The target is a thioredoxin family protein from an unclassified Algoriphagus, possibly a single domain of it: MSTLPKTKVKILHSSCCSIFPPIREQVERVAAGKNIQVEVEELSEMKDTMLYGALRFPSLVIHGKVYSYDEYAEDEKLVALLK

The starting binder is an antibody Fv, numbered sequentially along each chain: VH: QVQLPESGPRLVKPSETLSLTCSVSGESITDDDYSWTWIRQHPGKGLEWIGNIDYSGSTDYSPSLKTRLTISIDTSKNQFYLRLNSATAADTAVYYCARVRYYIGINGTGPVNMDVWGQGTTVTVSS VL: DIVMTQSPLSLPVTPGEPASISCRSSQSLLGNGGPNFLDWYLQKPGQSPQLLIYLAMFRASGVPDRFSGSGSGTYFTLKISRVEAEDVGVYYCMQSLELPFTFGQGTKVEIK

Here is the predicted structure of the unmutated complex.
């Protein structure tokens, strides 16, 4: 029986586009591989994403910090952010 | 949905401690997207920010109240509290608690807007 | 402390007409590389305040699109394109650039 806290992940998408890469699926997969509990939220409207000061899209918000997805797209790098 | 009822004594004698509780429902007070704040409104006047607290217990206080003010949090009860020592008639006001969202950016991270408010509770400080 | 000054302090309106409220800050609210840290709140009679506009221009959830915010730096405007009876109350601007958070004096909007 697990009571471990979930790691919150926000995926920030550009408001200009309606088709997004499957980042949620990647996050859930790499988290499961390390037995990390995650809670994923995807945001795409400016009213929501403007709170996070992202320089590029897509971006990730994990543990209160903003990361550019293209720098962390590899599974090993992404899972390191979730720990 | 998220609600923030305030509670505590409505009448406080001068020199005593004003103590209020904000009970958070519909959401965990440990959600790190938010912090929690107290605001007051004097009779017939505008709004005055009192202070903030996050789930870790880190606080920010209004400089005008700092020497008398304590804000605390109990995550197991999903509540946060206001204590204002040495109350005077000038502390008579409607007291609100509110949920505050964060901005995360180049200038750092900080509380920015109060997106959910309690209904308010009137506290009278009278001799 | 950043001083917030609203104009007008009293604004009688006729339903269906536009309304405009201004807010001036004693220093720029434009964040480095980011938005303006200015909110608008409405306190309807007998109610607690509610967030209308954040970061100068974004409507809060559930706020009708007749409300809009604009401005940058030290001067900001809240506009109601067509006032409805339910829009009466006191409107406050607030800066969140630095602590302590500070509010304008309020603008009372009422039906004339």
């Amino acid at each position: 029986m697990s009571t471990l806290p979930k790691t919150k992940v926000k995926i920030l998408h550009s408001s200009c586009c309606s088709i997004f890469p499957p980042i949620r699926e990647q996050v859930e997969r790499v988290a499961a591989g390390k037995n990390i509990q995650v809670e994923v939220e995807e945001l795409s409207e400016m009213k929501d994403t403007m709170l996070y000061g992202a320089l590029r899209f897509p971006s990730l918000v994990i543990h209160g910090k903003v990361y550019s997805y293209d720098e962390y797209a590899e599974d090993e790098k992404l899972v390191a952010l979730l720990k | 949905q998220v609600q923030l009822p305030e509670s505590g004594p409505r009448l406080v004698k001068p020199s005593e401690t004003l103590s209020l509780t904000c009970s958070v429902s519909g959401e965990s007070i440990t959600d790190d997207d938010y912090s929690w704040t107290w605001i007051r409104q004097h009779p017939g006047k505008g709004l005055e920010w009192i202070g903030n607290i996050d789930y870790s217990g880190s606080t920010d206080y209004s400089p005008s109240l700092k020497t008398r003010l304590t804000i605390s949090i109990d995550t197991s009860k999903n509540q946060f509290y206001l204590r204002l020592n040495s109350a005077t008639a000038a502390d008579t006001a409607v007291y609100y608690c509110a949920r505050v969202r964060y901005y995360i950016g180049i200038n750092g991270t900080g509380p920015v807007n109060m997106d959910v408010w309690g209904q308010g509770t009137t506290v009278t400080v009278s001799s | 402390d950043i001083v917030m000054t609203q104009s007008p302090l009293s604004l009688p309106v006729t339903p269906g007409e536009p309304a405009s409220i201004s807010c001036r800050s004693s220093q720029s609210l434009l964040g480095n590389g980011g938005p303006n840290f200015l909110d608008w709140y409405l306190q309807k009679p007998g109610q607690s305040p509610q967030l209308l506009i954040y970061l100068a221009m974004f409507r809060a959830s559930g706020v009708p699109d007749r409300f809009s915010g604009s401005g940058s730096g030290t001067y900001f405007t809240l506009k109601i394109s067509r006032v409805e009876a339910e829009d009466v109350g006191v409107y406050y601007c607030m800066q969140s650039l630095e602590l302590p958070f500070t509010f304008g004096q309020g603008t009372k909007v009422e039906i004339k």

The target site combines helical residues (M46, K47, M50, L51), loop residues (Y52, G53, A54, L55, G64) and strand residues (K8, K10, E41, V61, K65, V66). Heavy-chain CDR-H1 brings aspartates to the strand lysines, CDR-H3 lies against target L51 and the following loop, and the light chain covers the helix. All structures and outcomes here are computed predictions, untested by experiment. Each variant is built from and compared with the incumbent, the best design so far.

Heavy-chain G105Y replaces a CDR-H3 glycine that grazes target G53. Predicted binding is essentially unchanged, and the starting design stays. The tyrosine finds no steady partner. Heavy-chain I104 loses its backbone hydrogen bonds to target L51 and G53 and its contact with G64, while light-chain Y54 gains packing on target L51, perhaps in partial compensation.

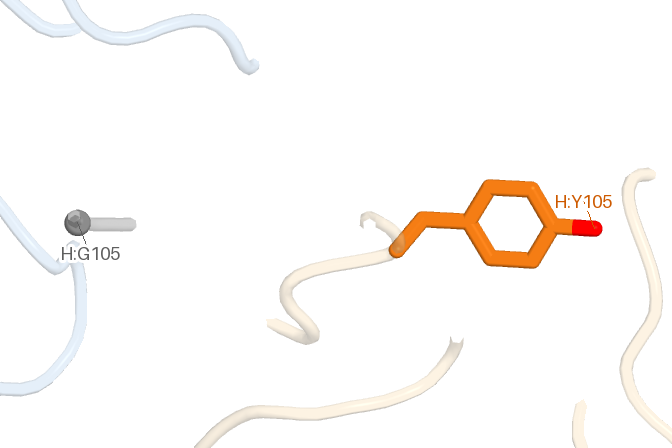
Heavy-chain G105Y, with the old binder laid onto the new pose and no target residue near enough to draw; close-ups show old side chains in gray, new ones in orange and target residues in blue. Each close-up shows one of several predicted models, with close polar atoms joined by dashes; a bond that most other predictions lack is treated as absent in the text.

Heavy-chain D31N+D33S removes charge from CDR-H1, where D31 forms a salt bridge with target K8, and D33 pairs with K8 and K10 while lying near the like-charged E41. The variant ranks worse and cannot be placed on the target with confidence. Losing attraction to the lysines probably outweighs any relief near E41, though the substitutions cannot be judged separately.

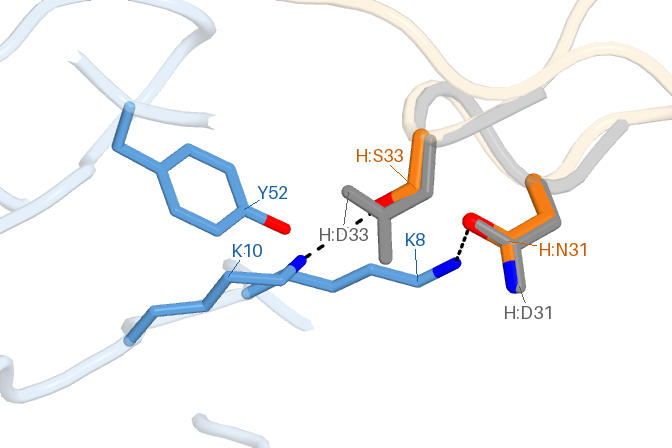
Heavy-chain D31N+D33S with target K8, K10 and Y52.

Heavy-chain D33G removes only the aspartate that reaches both target K8 and K10. Predicted binding is reduced, and the pose is again uncertain. This suggests that the carboxylate at position 33 is useful in its own right, although glycine may also loosen the loop.

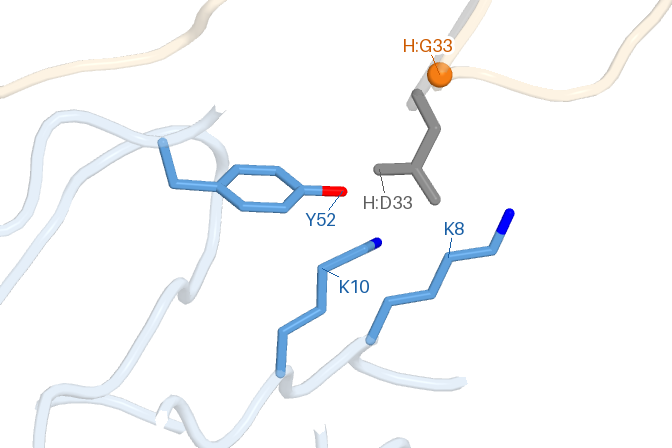
Heavy-chain D33G with target K8, K10 and Y52.

Heavy-chain Y102F + light-chain Y54D alters two tyrosines. The first brushes target L51; the second, a framework residue, lies against target K47 and hydrogen-bonds to its backbone. The modelled interaction gets weaker, with no reliable pose. Aspartate might seem a natural partner for lysine, but it lacks tyrosine's reach and packing surface. That is a plausible cause, though the heavy-chain substitution may contribute.

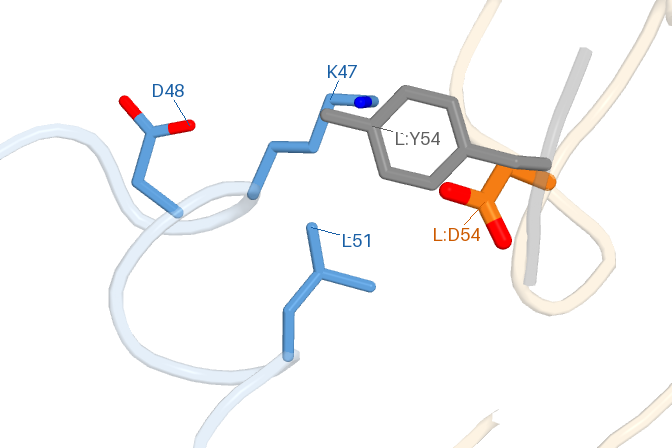
Light-chain Y54D with target K47, D48 and L51.

Light-chain G33N adds a side chain at a CDR-L1 position with no steady target contact. This variant is predicted to bind better and becomes the incumbent. The asparagine has no persistent partner at this stage either, so the contacts do not explain the gain.

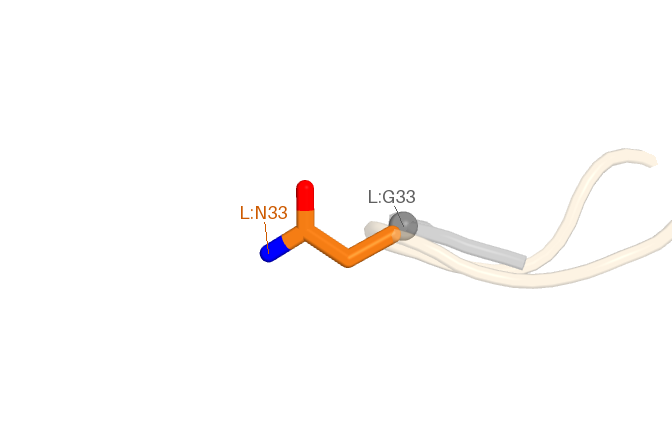
Light-chain G33N, with no target residue near enough to draw.

Heavy-chain D33Y puts an aromatic ring in place of the aspartate paired with target K8 and K10. The variant ranks far worse, and its placement is uncertain. As with glycine, the missing negative charge is the likely cause.

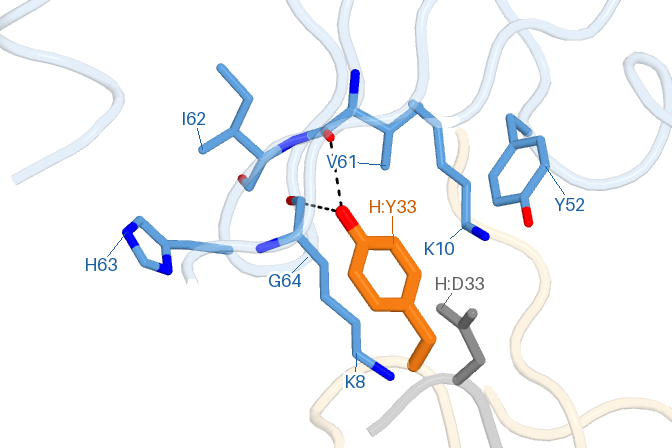
Heavy-chain D33Y with target K8, K10, Y52, V61, I62, H63 and G64.

Heavy-chain Y102W + light-chain L55T enlarges a residue at the edge of target L51 and shortens a CDR-L2 leucine that rests on target M50. Predicted binding is sharply reduced, and no dependable pose emerges. Smaller, more polar threonine may cover the methionine poorly, or tryptophan may disturb CDR-H3; the pair does not reveal which.

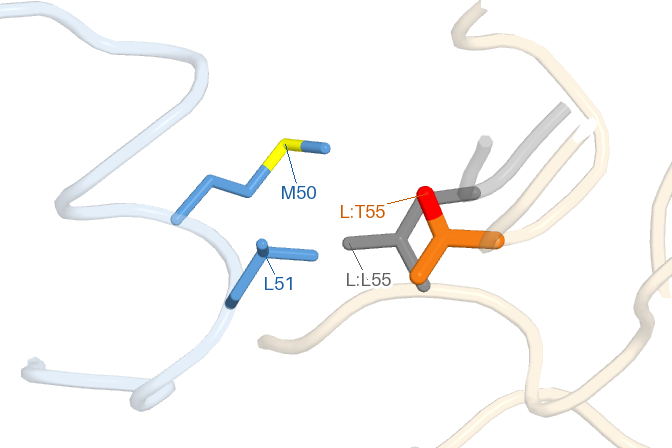
Light-chain L55T with target M50 and L51.

Heavy-chain Y102S removes the ring that lightly touches target L51. The modelled interaction is about as strong as before, and the incumbent stands. Serine keeps the same marginal contact, while heavy-chain Y103 gains packing on target Y52 and light-chain L55 on target L51. An aromatic side chain appears dispensable at position 102.

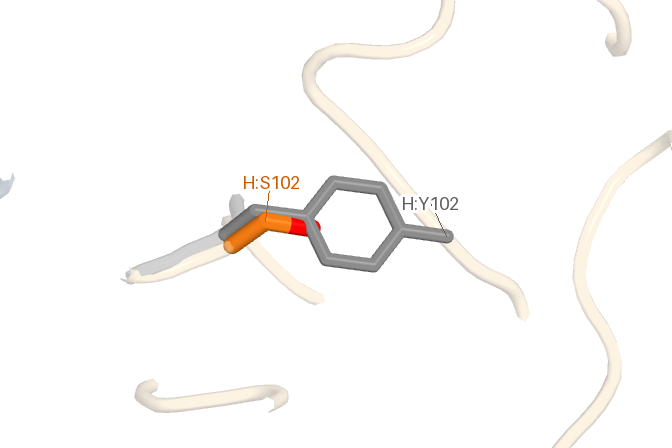
Heavy-chain Y102S, with no target residue near enough to draw.

Heavy-chain Y102L+I106Q changes the same tyrosine together with a CDR-H3 isoleucine that lies against target L55. Predicted binding is improved, and both substitutions are carried forward. Heavy-chain L102 still only skims target L51, whereas Q106 keeps the packing on target L55 and adds a hydrogen bond to the G53 backbone. Heavy-chain R101 gains a hydrogen bond to target Y52 and Y103 packs against that ring, while I104 leaves target V66. Glutamine seems suited to an exposed loop, offering methylene groups for packing and an amide for the backbone, but its share of the gain is not isolated.

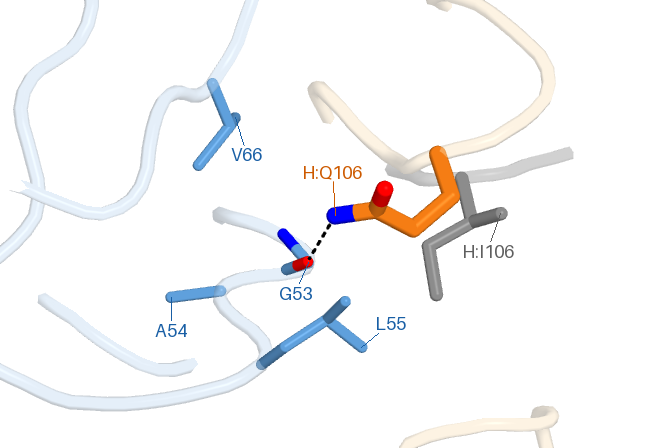
Heavy-chain I106Q with target G53, A54, L55 and V66.

Heavy-chain D33Y returns in this new background, where the aspartate pairs with target K10 and remains near E41. The variant is predicted to bind worse. This time the ring has a defined position, against target K8, K10, Y52 and V61. Heavy-chain I104 gains contact with target K65, and heavy-chain R101 loses its hydrogen bond to target Y52. Even broad packing apparently fails to replace the salt bridge.

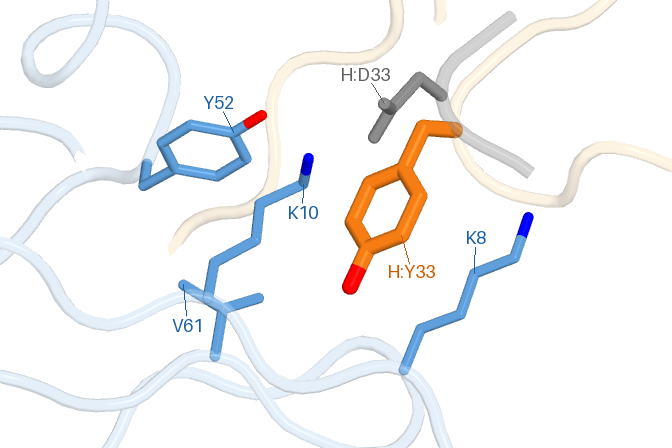
Heavy-chain D33Y in the newer background, with target K8, K10, Y52 and V61.

Heavy-chain V112T exchanges a methyl group for a hydroxyl at a CDR-H3 residue on the fringe of target L51. The modelled interaction gets stronger, making this the incumbent. Threonine touches the leucine just as lightly, and the hydrogen bond from heavy-chain R101 to target Y52 disappears. Nothing in these contacts accounts for the improvement.

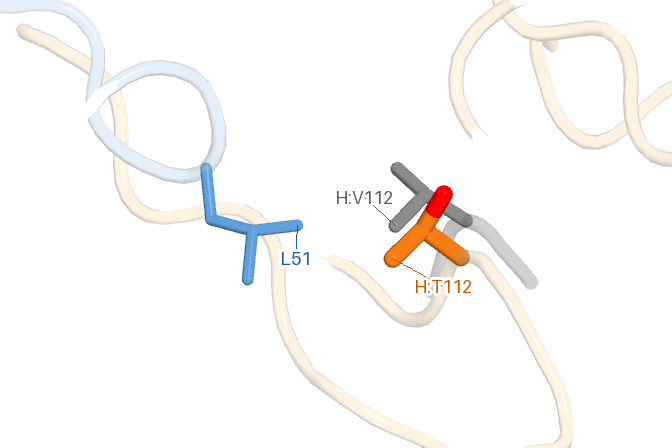
Heavy-chain V112T with target L51.

Heavy-chain N113Y enlarges the next residue, also only in glancing contact with target L51. It ranks worse. The tyrosine does pack on L51, and heavy-chain R101 regains its hydrogen bond to target Y52, so any cost lies outside these contacts, perhaps in fitting a ring at the base of CDR-H3.

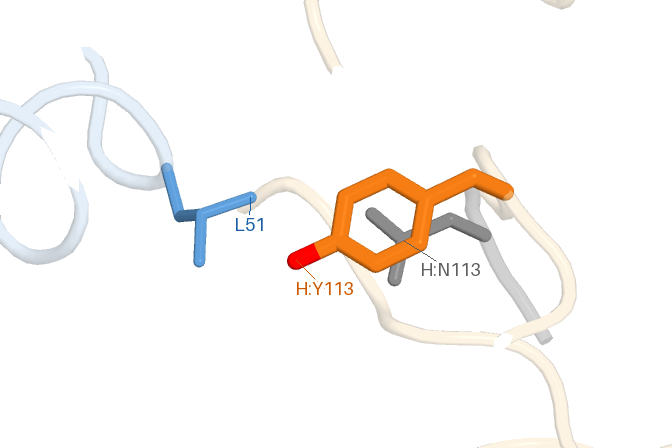
Heavy-chain N113Y with target L51.

Heavy-chain Y103R replaces a ring that packs against target L51 and Y52. Predicted binding falls steeply. Arginine hardly reaches L51, and heavy-chain I104 loses its backbone hydrogen bond to target G53, although light-chain N33 now rests on that glycine. A flexible, charged side chain probably covers this nonpolar patch poorly and gives the neighbouring backbone less support.

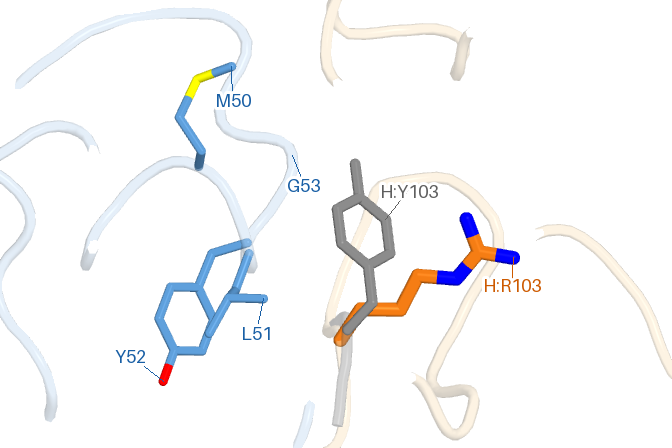
Heavy-chain Y103R with target M50, L51, Y52 and G53.

Heavy-chain G105L revisits the glycine that grazes target G53. The variant is predicted to bind much worse. Leucine makes only faint contact with target G53 and V66. Heavy-chain Y103 comes away from target Y52 and heavy-chain Q106 loses its bond to the G53 backbone, although heavy-chain R101 bonds to Y52. Tyrosine was tolerated here in the starting design, so size alone is an insufficient explanation. Both substitutions disturb neighbouring hydrogen bonds, and the cost may depend on the side chain or the surrounding loop.

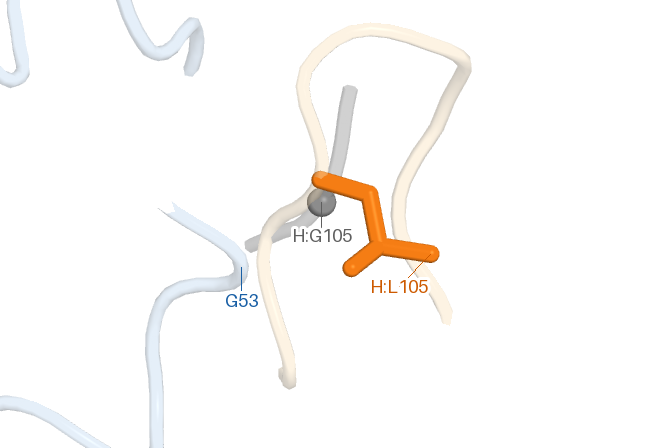
Heavy-chain G105L with target G53.

Heavy-chain I104L + light-chain G31R pairs a CDR-H3 substitution with one at a CDR-L1 glycine that has no steady target contact. The isoleucine makes backbone hydrogen bonds with target L51 and G53 and packs on Y52, G64 and V66. The modelled interaction gets much weaker. Leucine retains the L51 bond and the Y52 and G64 contacts but loses G53 and V66, and arginine finds no partner. Heavy-chain Y103 also loses target Y52, and heavy-chain Q106 its bond to target G53. Isoleucine's β-branching may favor the extended backbone needed here, though an effect of the arginine cannot be excluded.

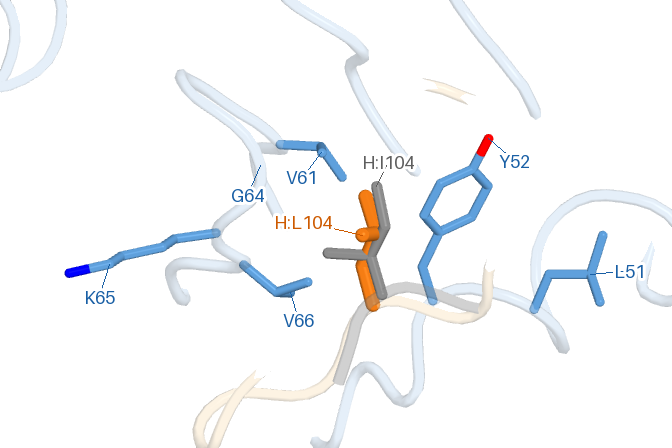
Heavy-chain I104L with target L51, Y52, V61, G64, K65 and V66.

Heavy-chain N107E + light-chain F101L changes residues in CDR-H3 and CDR-L3, neither in steady contact with the target. The variant ranks better and takes over as the incumbent. The new side chains also lack lasting contacts, so any effect is presumably indirect, through loop shape or overall charge, and cannot be assigned to either one.

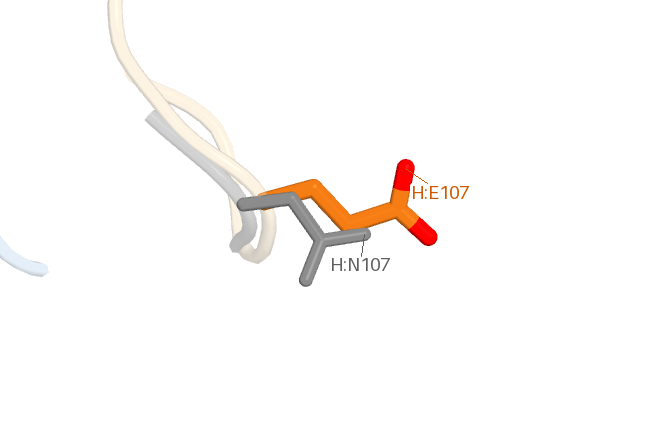
Heavy-chain N107E, with no target residue near enough to draw.

Heavy-chain D32G removes a CDR-H1 aspartate that, in the incumbent, forms a salt bridge with target K8. Predicted binding holds about level, and the aspartate is retained. Glycine makes no steady contact, but the flanking aspartates probably suffice to satisfy the lysine.

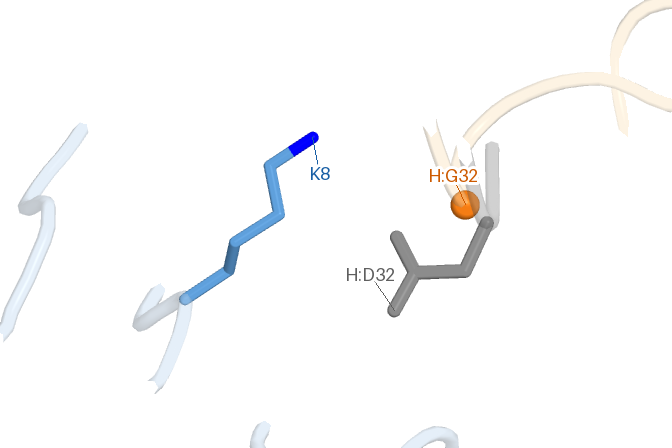
Heavy-chain D32G with target K8.

Light-chain L55Y replaces the leucine that now packs on both target M50 and L51. Predicted binding is greatly reduced. Tyrosine touches the same residues, so the loss is not evident from its partners. Together with the threonine variant, this hints that the helix prefers a medium-sized aliphatic side chain here.

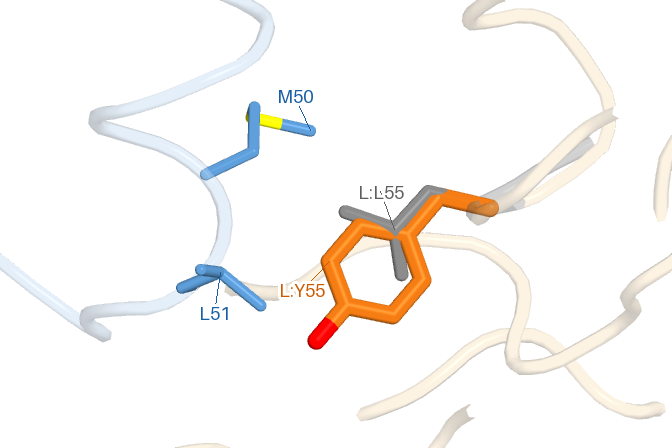
Light-chain L55Y with target M50 and L51.

The best design overall carries heavy-chain Y102L+I106Q+N107E+V112T and light-chain G33N+F101L: VH: QVQLPESGPRLVKPSETLSLTCSVSGESITDDDYSWTWIRQHPGKGLEWIGNIDYSGSTDYSPSLKTRLTISIDTSKNQFYLRLNSATAADTAVYYCARVRLYIGQEGTGPTNMDVWGQGTTVTVSS VL: DIVMTQSPLSLPVTPGEPASISCRSSQSLLGNNGPNFLDWYLQKPGQSPQLLIYLAMFRASGVPDRFSGSGSGTYFTLKISRVEAEDVGVYYCMQSLELPLTFGQGTKVEIK

It ranks far better than the starting design, and its interface is predicted with confidence. In this complex, light-chain N33 hydrogen-bonds to the backbone of target Y52 and A54 and packs on G53, contacts not evident when it was introduced. Light-chain P35 also rests on target M50.

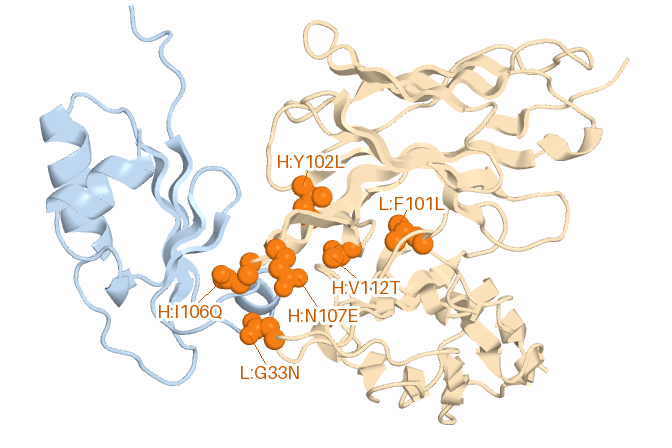
The whole final complex, with the target in pale blue, the binder in pale orange and side chains that differ from the start as orange spheres.

For this target, the predictions favor a binder that meets each surface with its own chemistry. Target K8 and K10 call for negative charge, most clearly aspartate at heavy-chain 33 despite the nearby E41; heavy-chain D31 shares the pairing, and D32 appears expendable. The patch around target L51 and Y52 suits tyrosine at heavy-chain 103 and isoleucine at 104, whose backbone pairs with target L51 and G53. The exposed loop backbone accepts amide side chains, as at heavy-chain Q106 and light-chain N33. The helix is covered by nonpolar and aromatic light-chain residues, with L55 on target M50 and L51, Y54 bonded to the K47 backbone, and F58, which was never varied, across M46, K47 and M50.

The predictions disfavor neutralizing heavy-chain 33, placing arginine at heavy-chain 103 or leucine at 105, and introducing tyrosine at heavy-chain 113 or light-chain 55. Added contact does not by itself improve predicted binding. The gains come at the margins of the interface, with its central packing and charge pairing left in place.